User: An isoleucine on a helix of my target, a MoaB/Mog domain-containing protein from Actinomycetes, sits among several hydrophobic side chains of a 75-residue minibinder.

Target: MRDAGSASDRRYTVATMEQRADLVGRALVVVVDDRTAHGDEEDHSGPLVTELLTEAGFLVDGVVVVAADEVEIRNALNTAVIGGVDLVVSVGGTGVTPRDVTPEATRDILDREILGIAEALRASALSAGIVDAGLSRGLAGISGSTLVVNLAGSRYAVRDGMATLNPLAAHIIGQLSSLEI

Starting binder: DLNRVLDRKELRAAIYILQQLRKLYYRVSGGEEDEELEEAKRRFVDKVNSGEDITVRDFLRFLIAILRAIARALQ

In silico complex, binder last:
Amino acid sequence: MRDAGSASDRRYTVATMEQRADLVGRALVVVVDDRTAHGDEEDHSGPLVTELLTEAGFLVDGVVVVAADEVEIRNALNTAVIGGVDLVVSVGGTGVTPRDVTPEATRDILDREILGIAEALRASALSAGIVDAGLSRGLAGISGSTLVVNLAGSRYAVRDGMATLNPLAAHIIGQLSSLEI
Amino acid sequence: DLNRVLDRKELRAAIYILQQLRKLYYRVSGGEEDEELEEAKRRFVDKVNSGEDITVRDFLRFLIAILRAIARALQ
């Protein structure tokens, strides 16, 4: 039963408390991509986001892959939100083509949009030389007590976006958790 | 009236309450899965995603399932 825990030396009790103290929250990843959803391509985005979230202190409940369909995306987001995770990160479907409908699906389930998060993601990506960043229509906001954030689908956009998002997410989730008592 | 349909604002509030109780369940249980709770979640979510009306009864069924799961975790 005893795991090698953190350096705080209370492995059973402290590991439980340290896990809660170190655990930023629970997360779920939604990958939006037609080829991946249809089985034509292996999902590379889900594992990457999962790795980055885990490194940042999240417990990742799983990855859901959906086609670039507004109903499928909205359903996946609803399922995650009702499931009670603290953070939902979607990847893909944020561009300007007719199949890029993640923002529309996301808007339907948000109670409040947090414009500053989406702006920070775009600004960081532009500064990092990701030329498409200005075309991203991704949203971020609150659905109940869940933070929902859209990321653009490229590997570089995911890495830059997660680095930008993680400290903001930790802060916001802390605020939302203080309302639970 | 258990058959009364929740409007959009009421449904959003209900989801917020359900989320808070689910988070409490996770703190008490340490994240252990509970079969009855997961079935209740699936039933509620399926109804939301299908676009069917959500009634007070639907909300209370899920709410009660979470409370029962919390009670089991505390034993």
């Amino acid at each position: 039963m005893r795991d090698a825990g953190s350096a705080s030396d209370r492995r059973y009790t402290v590991a439980t408390m340290e896990q809660r103290a170190d655990l930023v929250g629970r997360a779920l990843v939604v990958v939006v991509d037609d080829r991946t959803a249809h089985g034509d391509e292996e999902d590379h985005s889900g594992p990457l986001v999962t790795e980055l979230l885990t490194e940042a202190g999240f417990l990742v409940d799983g990855v859901v892959v959906v086609a670039a369909d507004e109903v499928e995306i909205r359903n996946a987001l609803n399922t995650a939100v009702i499931g009670g995770v603290d953070l939902v990160v979607s990847v893909g479907g944020t561009g300007v083509t007719p199949r890029d409908v993640t923002p529309e699906a996301t808007r339907d389930i948000l109670d409040r949009e947090i414009l500053g998060i989406a702006e920070a993601l775009r600004a960081s990506a532009l500064s990092a030389g990701i030329v498409d960043a200005g075309l991203s229509r991704g949203l971020a906001g609150i659905s109940g007590s869940t933070l929902v954030v859209n990321l653009a689908g490229s590997r570089y956009a995911v890495r830059d976006g997660m680095a930008t998002l993680n400290p903001l997410a930790a802060h916001i989730i802390g605020q939302l958790s203080s309302l639970e008592i | 009236d258990l058959n009364r349909v929740l409007d959009r604002k009421e449904l959003r509030a209900a989801i917020y309450i359900l989320q808070q109780l689910r988070k409490l369940y996770y703190r008490v249980s340490g994240g252990e899965e509970d079969e009855e709770l997961e079935e209740a979640k699936r039933r509620f979510v399926d109804k939301v995603n299908s676009g069917e009306d959500i009634t007070v009864r639907d909300f209370l069924r899920f709410l009660i399932a979470i409370l029962r799961a919390i009670a089991r975790a505390l034993q």

How do they meet?

Expert: Every structure and effect here is predicted by a model, with no binding measurements behind it. That isoleucine is target Ile82, surrounded by binder Ile15, Phe44, Val45, Val48 and Phe62, drawn from all three helices. The binder's first helix also makes polar contacts with target Asp86, Asp111 and the loop around Ser145.

User: What happens if binder Arg12 goes to Gln, Arg27 to His and Val45 to Phe?

Expert: Predicted affinity is far lower, and the mutant cannot be placed reliably. Arg12 had a salt bridge to target Asp111, Val45 lay against target Thr79 and Ile82, and Arg27 had no steady partner. Lost charge pairing or crowding by the ring could be responsible.

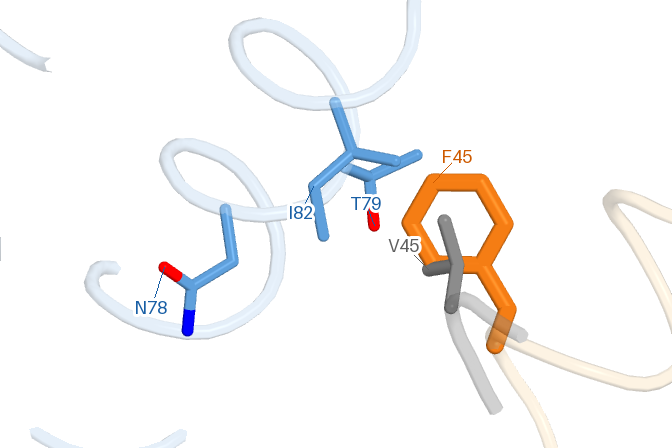
Val45 to Phe is overlaid on the earlier pose, with the old side chain gray, the new one orange, and target Asn78, Thr79 and Ile82 blue. Dashes in these pictures mark polar contacts in a single prediction; the text follows the consensus of the predictions, so the two can differ.

User: And Ile15 to Tyr alone?

Expert: It is expected to be a weaker binder. Both side chains touch target Ile82, so the contacts leave the loss unexplained, though a compact aliphatic group may fit better.

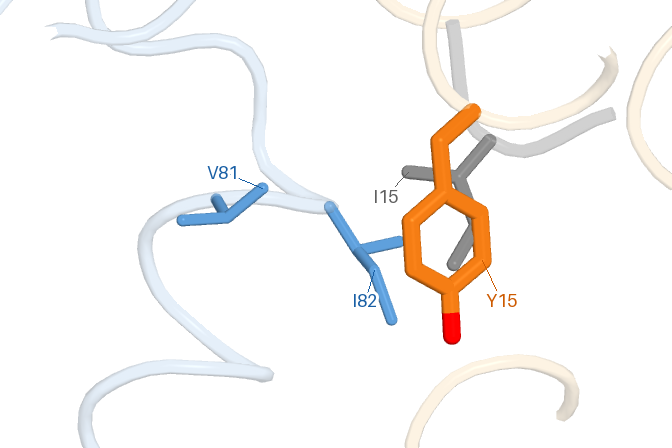
Ile15 to Tyr beside target Val81 and Ile82.

User: What about Gln19 to Tyr, Phe44 to Trp and Phe62 to Trp?

Expert: This mutant comes out far behind in the prediction, with no dependable pose. Gln19 hydrogen-bonded to the target backbone at Val81, Ser143 and Ser145, and both phenylalanines touched target Ile82. Three larger side chains may overfill this region.

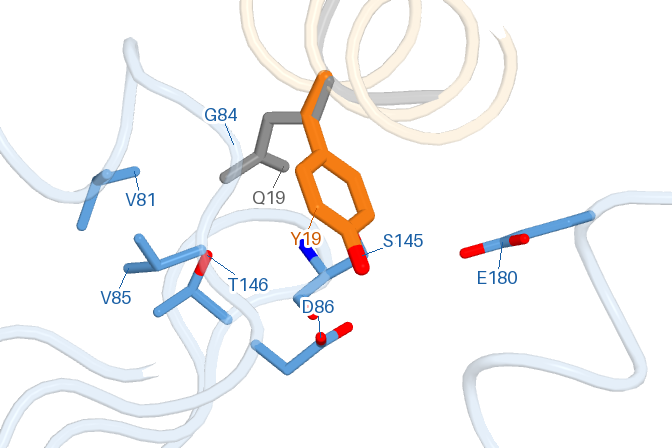
Gln19 to Tyr, overlaid on the earlier pose near target Val81, Ser145 and Thr146.

User: Arg12 to Tyr, Gln20 to Ala and Lys23 to Leu?

Expert: A much weaker binder is expected, and its placement is uncertain. The replacements remove the side chains that formed salt bridges with target Asp111 and Asp86 and hydrogen bonds with Ser145. Their individual costs cannot be separated.

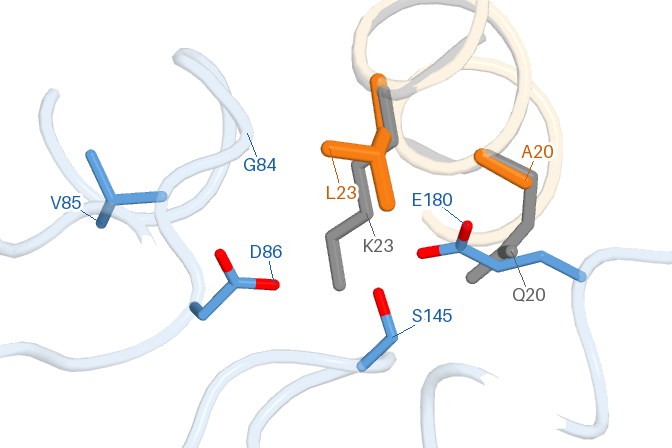
Lys23 to Leu and Gln20 to Ala, overlaid on the earlier pose near target Asp86 and Ser145.

User: How do Ile15 to Gln, Lys23 to Phe and Lys41 to Tyr fare?

Expert: Predicted affinity is much lower. Gln15 only grazes target Ile82, and Phe23 rests against the target's loops without lysine's bonds to Asp86 and Ser145. On the second helix, Tyr41 gains packing and a hydrogen bond to the backbone of target Thr79, apparently too little to compensate.

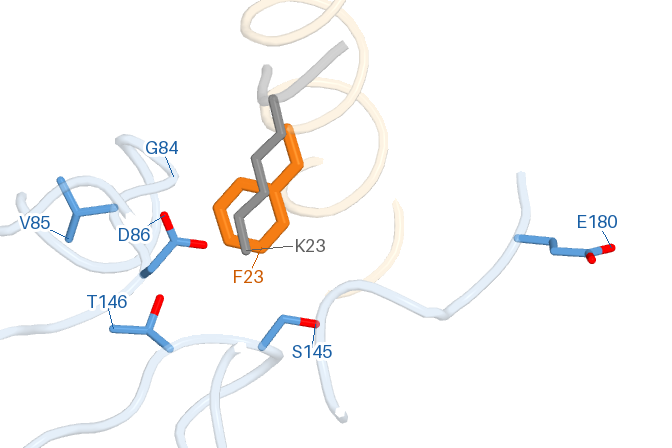
Lys23 to Phe near target Gly84, Asp86 and Ser145.

User: Gln19 to Ser, Lys23 to Arg and Val48 to Glu?

Expert: Predicted affinity is about the same, so these are not kept. In a shifted pose, Ser19 still bonds to target Ser145, and Arg23 pairs with target Asp86 and Glu180. Glu48 exchanges contact with target Ile82 for a salt bridge to Arg74. The new polar contacts may offset those lost.

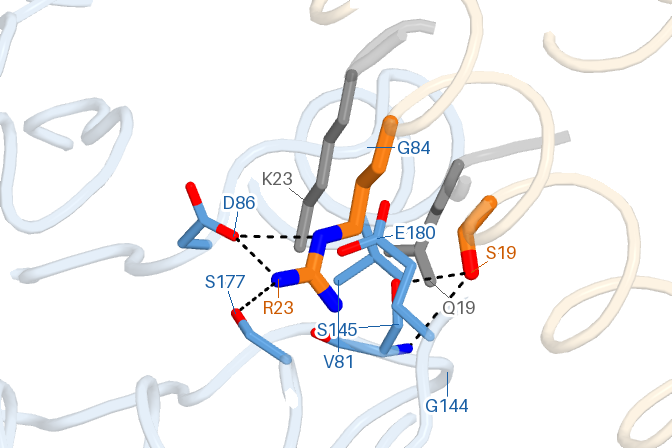
Lys23 to Arg and Gln19 to Ser near target Asp86, Ser145 and Glu180.

User: What does Arg12 to Gln do by itself?

Expert: It comes out behind in the prediction. Neutral glutamine hydrogen-bonds to target Asp111, but loses the salt bridge and the bond to the Ile109 backbone. The pose also shifts, taking binder Ile15 off target Ile82, so the cost may extend beyond one position.

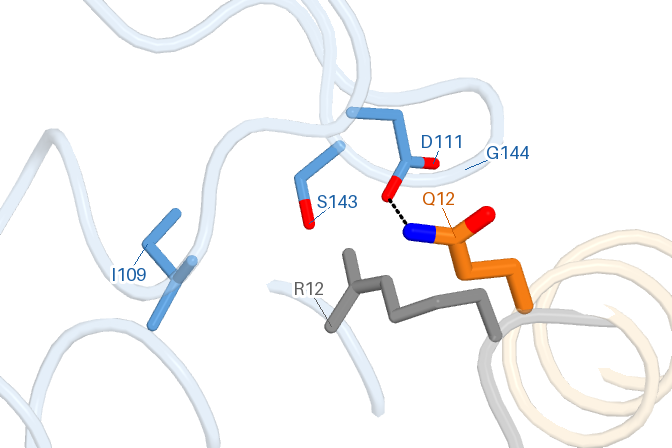
Arg12 to Gln beside target Ile109 and Asp111.

User: Tyr16 to Arg, Glu32 to Gly and Phe62 to Leu?

Expert: Predicted affinity is lower. Where tyrosine lay against target Gly144 and Ser145, Arg16 brings a positive charge close to target Arg112. Leu62 loses phenylalanine's contact with target Ile82. Either could hurt, while binder loop position 32 has no steady contact before or after.

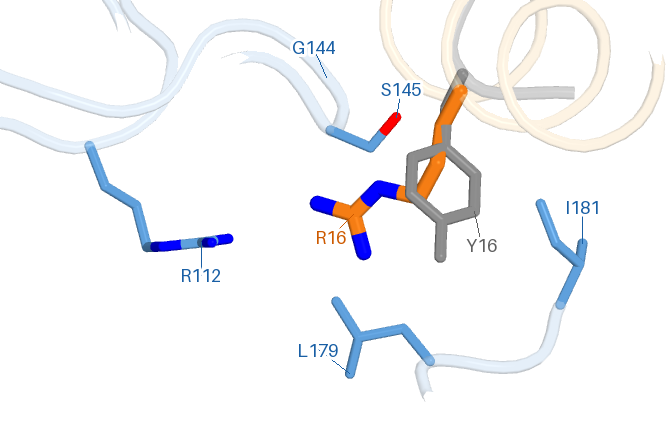
Tyr16 to Arg near target Arg112, Gly144 and Ser145.

User: Ile15 to Phe, Gln19 to Leu and Arg27 to His?

Expert: The prediction puts this mutant far behind, without settling on a pose. Leucine cannot make glutamine's side-chain hydrogen bonds, and Phe15 may crowd target Ile82, though neither effect is isolated.

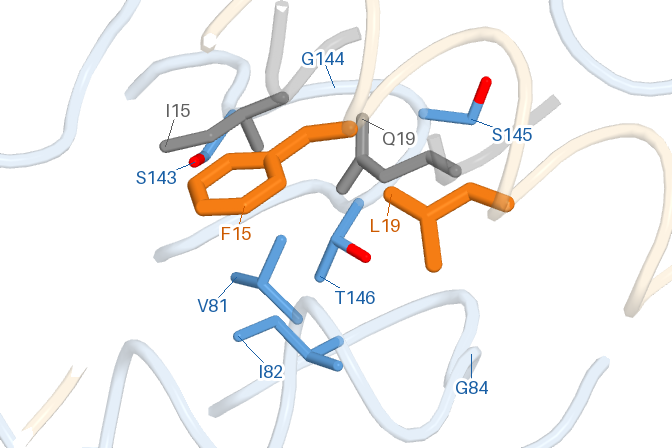
Gln19 to Leu and Ile15 to Phe, with target Ile82, Ser143 and Ser145.

User: And Tyr16 to Glu?

Expert: Predicted affinity is essentially unchanged, and the starting binder remains the best design so far. Glu16 keeps contact with target Gly144 but not Ser145, while binder Gln20 gains a hydrogen bond to target Ser178. The ring seems dispensable.

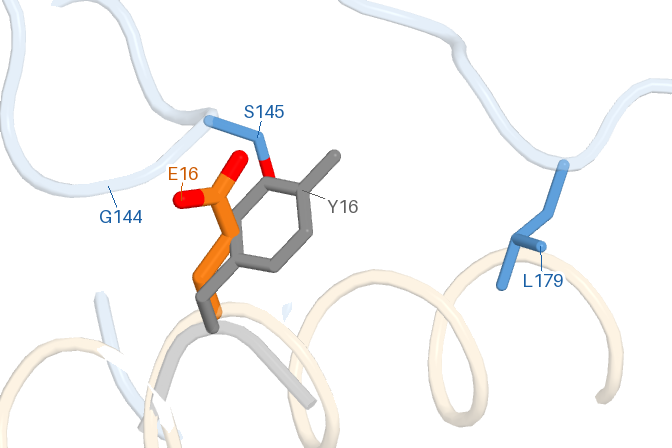
Tyr16 to Glu beside target Gly144 and Ser145.

User: What about Arg22 to Leu?

Expert: Predicted affinity is higher, making this the best design so far. Leucine still rests on target Gly83 but gives up arginine's hydrogen bond to its backbone, which binder Tyr26 now supplies. Glycine leaves the backbone exposed, and a medium-sized nonpolar side chain plausibly covers it better than a long, charged one.

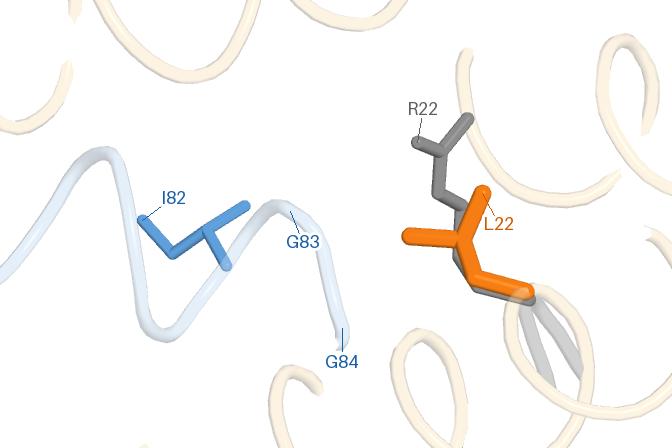
Arg22 to Leu beside target Ile82, Gly83 and Gly84.

User: With Leu22 carried forward, what do Tyr26 to Gln, Val45 to Leu and Val48 to Thr do?

Expert: This is expected to be a far weaker binder. Gln26 hardly reaches target Arg26 and Gly83, and Leu22 loses its contact there. Thr48 hydrogen-bonds to target Asn78 instead of touching Ile82, while Leu45 keeps valine's partners. Thinner packing around target Ile82 and Gly83 is a likely cause.

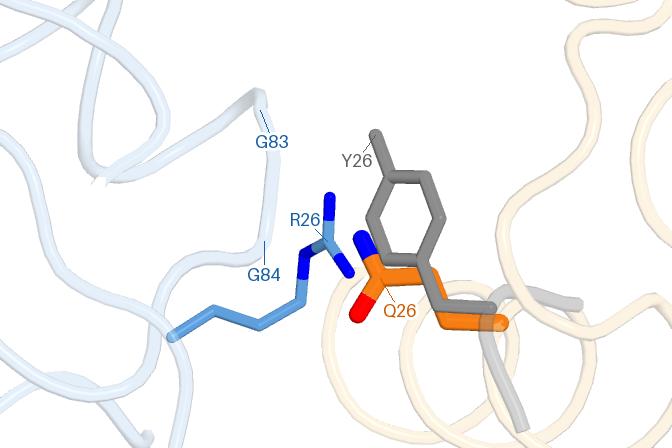
Binder Tyr26 to Gln near target Arg26, Gly83 and Gly84.

User: Leu22 to Ala?

Expert: It falls behind in the prediction, so Leu22 stays. Alanine only brushes target Gly83, and binder Tyr26 loses its hydrogen bond there. A methyl group appears too short to cover this spot.

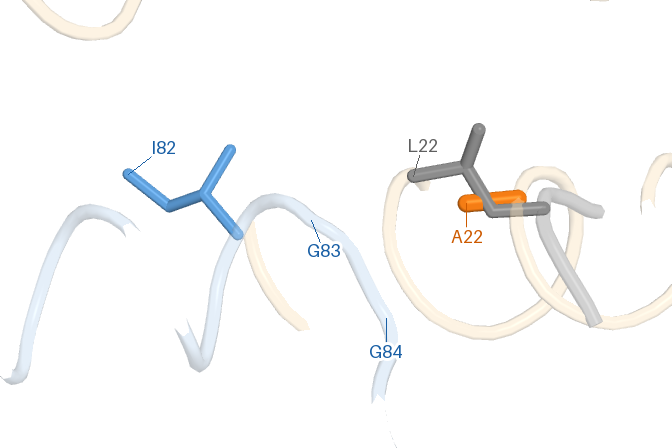
Leu22 to Ala beside target Ile82, Gly83 and Gly84.

User: Arg12 to Phe, Leu18 to Asn and Tyr26 to Phe?

Expert: This mutant comes out ahead in the prediction, and all three replacements are kept. Phe12 trades the salt bridge for packing against target Ile109, Leu110 and Asp111, perhaps offering a broad surface that glutamine could not. Phe26 loses the hydrogen bond to target Gly83, but stays against target Arg26 and adds Leu59. Position 18 has no steady contact either way. Elsewhere, binder Arg8 gains bonds to the target backbone, and Ile15 leaves target Ile82. No single replacement can take the credit.

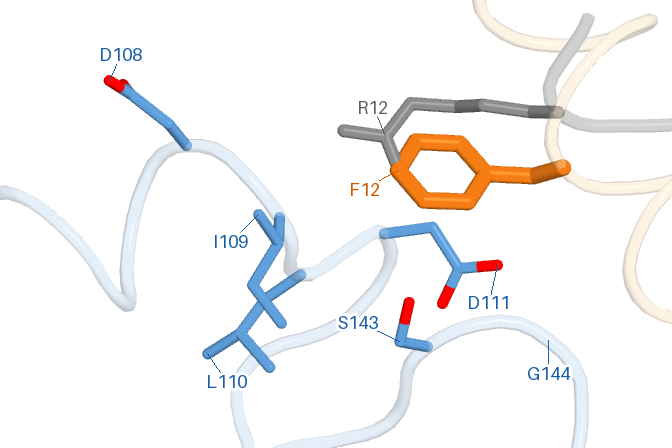
Arg12 to Phe beside target Ile109, Leu110 and Asp111.

User: From there, Gln20 to Leu, Leu22 to Gln and Phe26 to Trp?

Expert: The prediction is about level with the best design so far, which stays. Leu20 keeps contact with target Leu179 but loses the Ser145 hydrogen bond. Gln22 swaps packing for a bond to the backbone of target Ile82, and Trp26 additionally reaches target Leu23. Gains and losses may cancel.

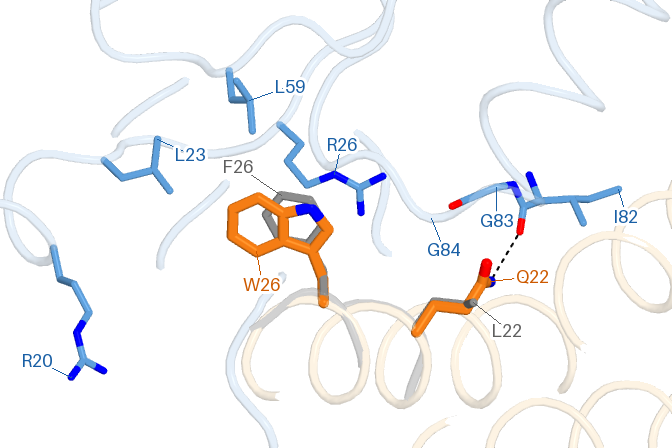
Binder Phe26 to Trp and Leu22 to Gln near target Leu23, Arg26, Leu59 and Ile82.

User: And Gln20 to Val?

Expert: Predicted affinity is about the same, and Gln20 is retained. Valine loses the contacts with target Ser145 and Leu179, suggesting that they contribute little.

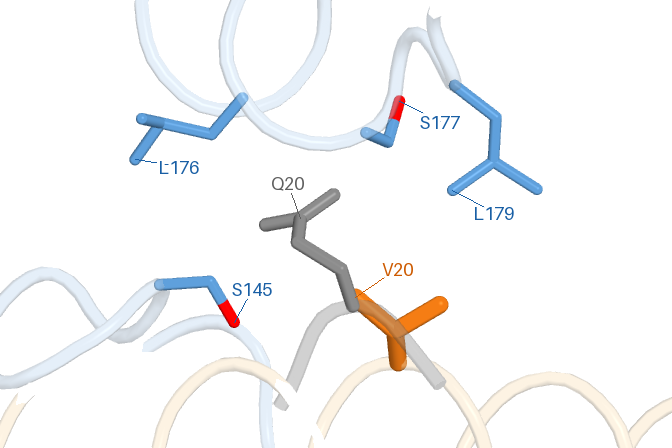
Gln20 to Val near target Ser145 and Leu179.

User: Which design is best overall?

Expert: The one combining Arg12 to Phe, Leu18 to Asn, Arg22 to Leu and Tyr26 to Phe. Its predicted affinity is far higher than the starting binder's, and its interface is modelled with confidence.

Final binder: DLNRVLDRKELFAAIYINQQLLKLYFRVSGGEEDEELEEAKRRFVDKVNSGEDITVRDFLRFLIAILRAIARALQ

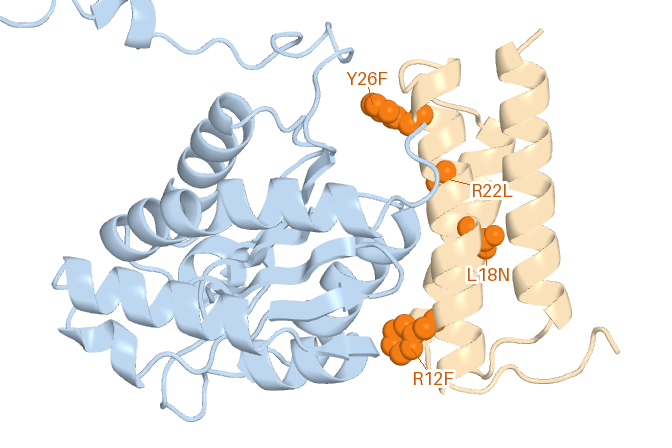
The whole final complex, with the target pale blue, the binder pale orange and the changed side chains as orange spheres.

User: What does this target want from a binder?

Expert: The predictions favor hydrophobic cover for target Ile82 from binder Phe44, Val45, Val48 and Phe62, with Leu22 over target Gly83. Aromatic rings at binder positions 12 and 26 appear to suit the flanking patches, although that evidence comes from combined replacements.

They also favor a polar center: a hydrogen-bonding side chain at binder position 19 for the target's Ser145 loop, and a positive one at 23 for target Asp86. Binder Arg8 and Asn49 add hydrogen bonds but are untested, while positions 16 and 20 tolerate some change.

Single replacements argue against Tyr15, Gln12 and Ala22 in the binder. Less directly, the predictions disfavor bulkier side chains around target Ile82, positive charge beside target Arg112, and hydrophobic or aromatic residues at binder positions 19 and 23.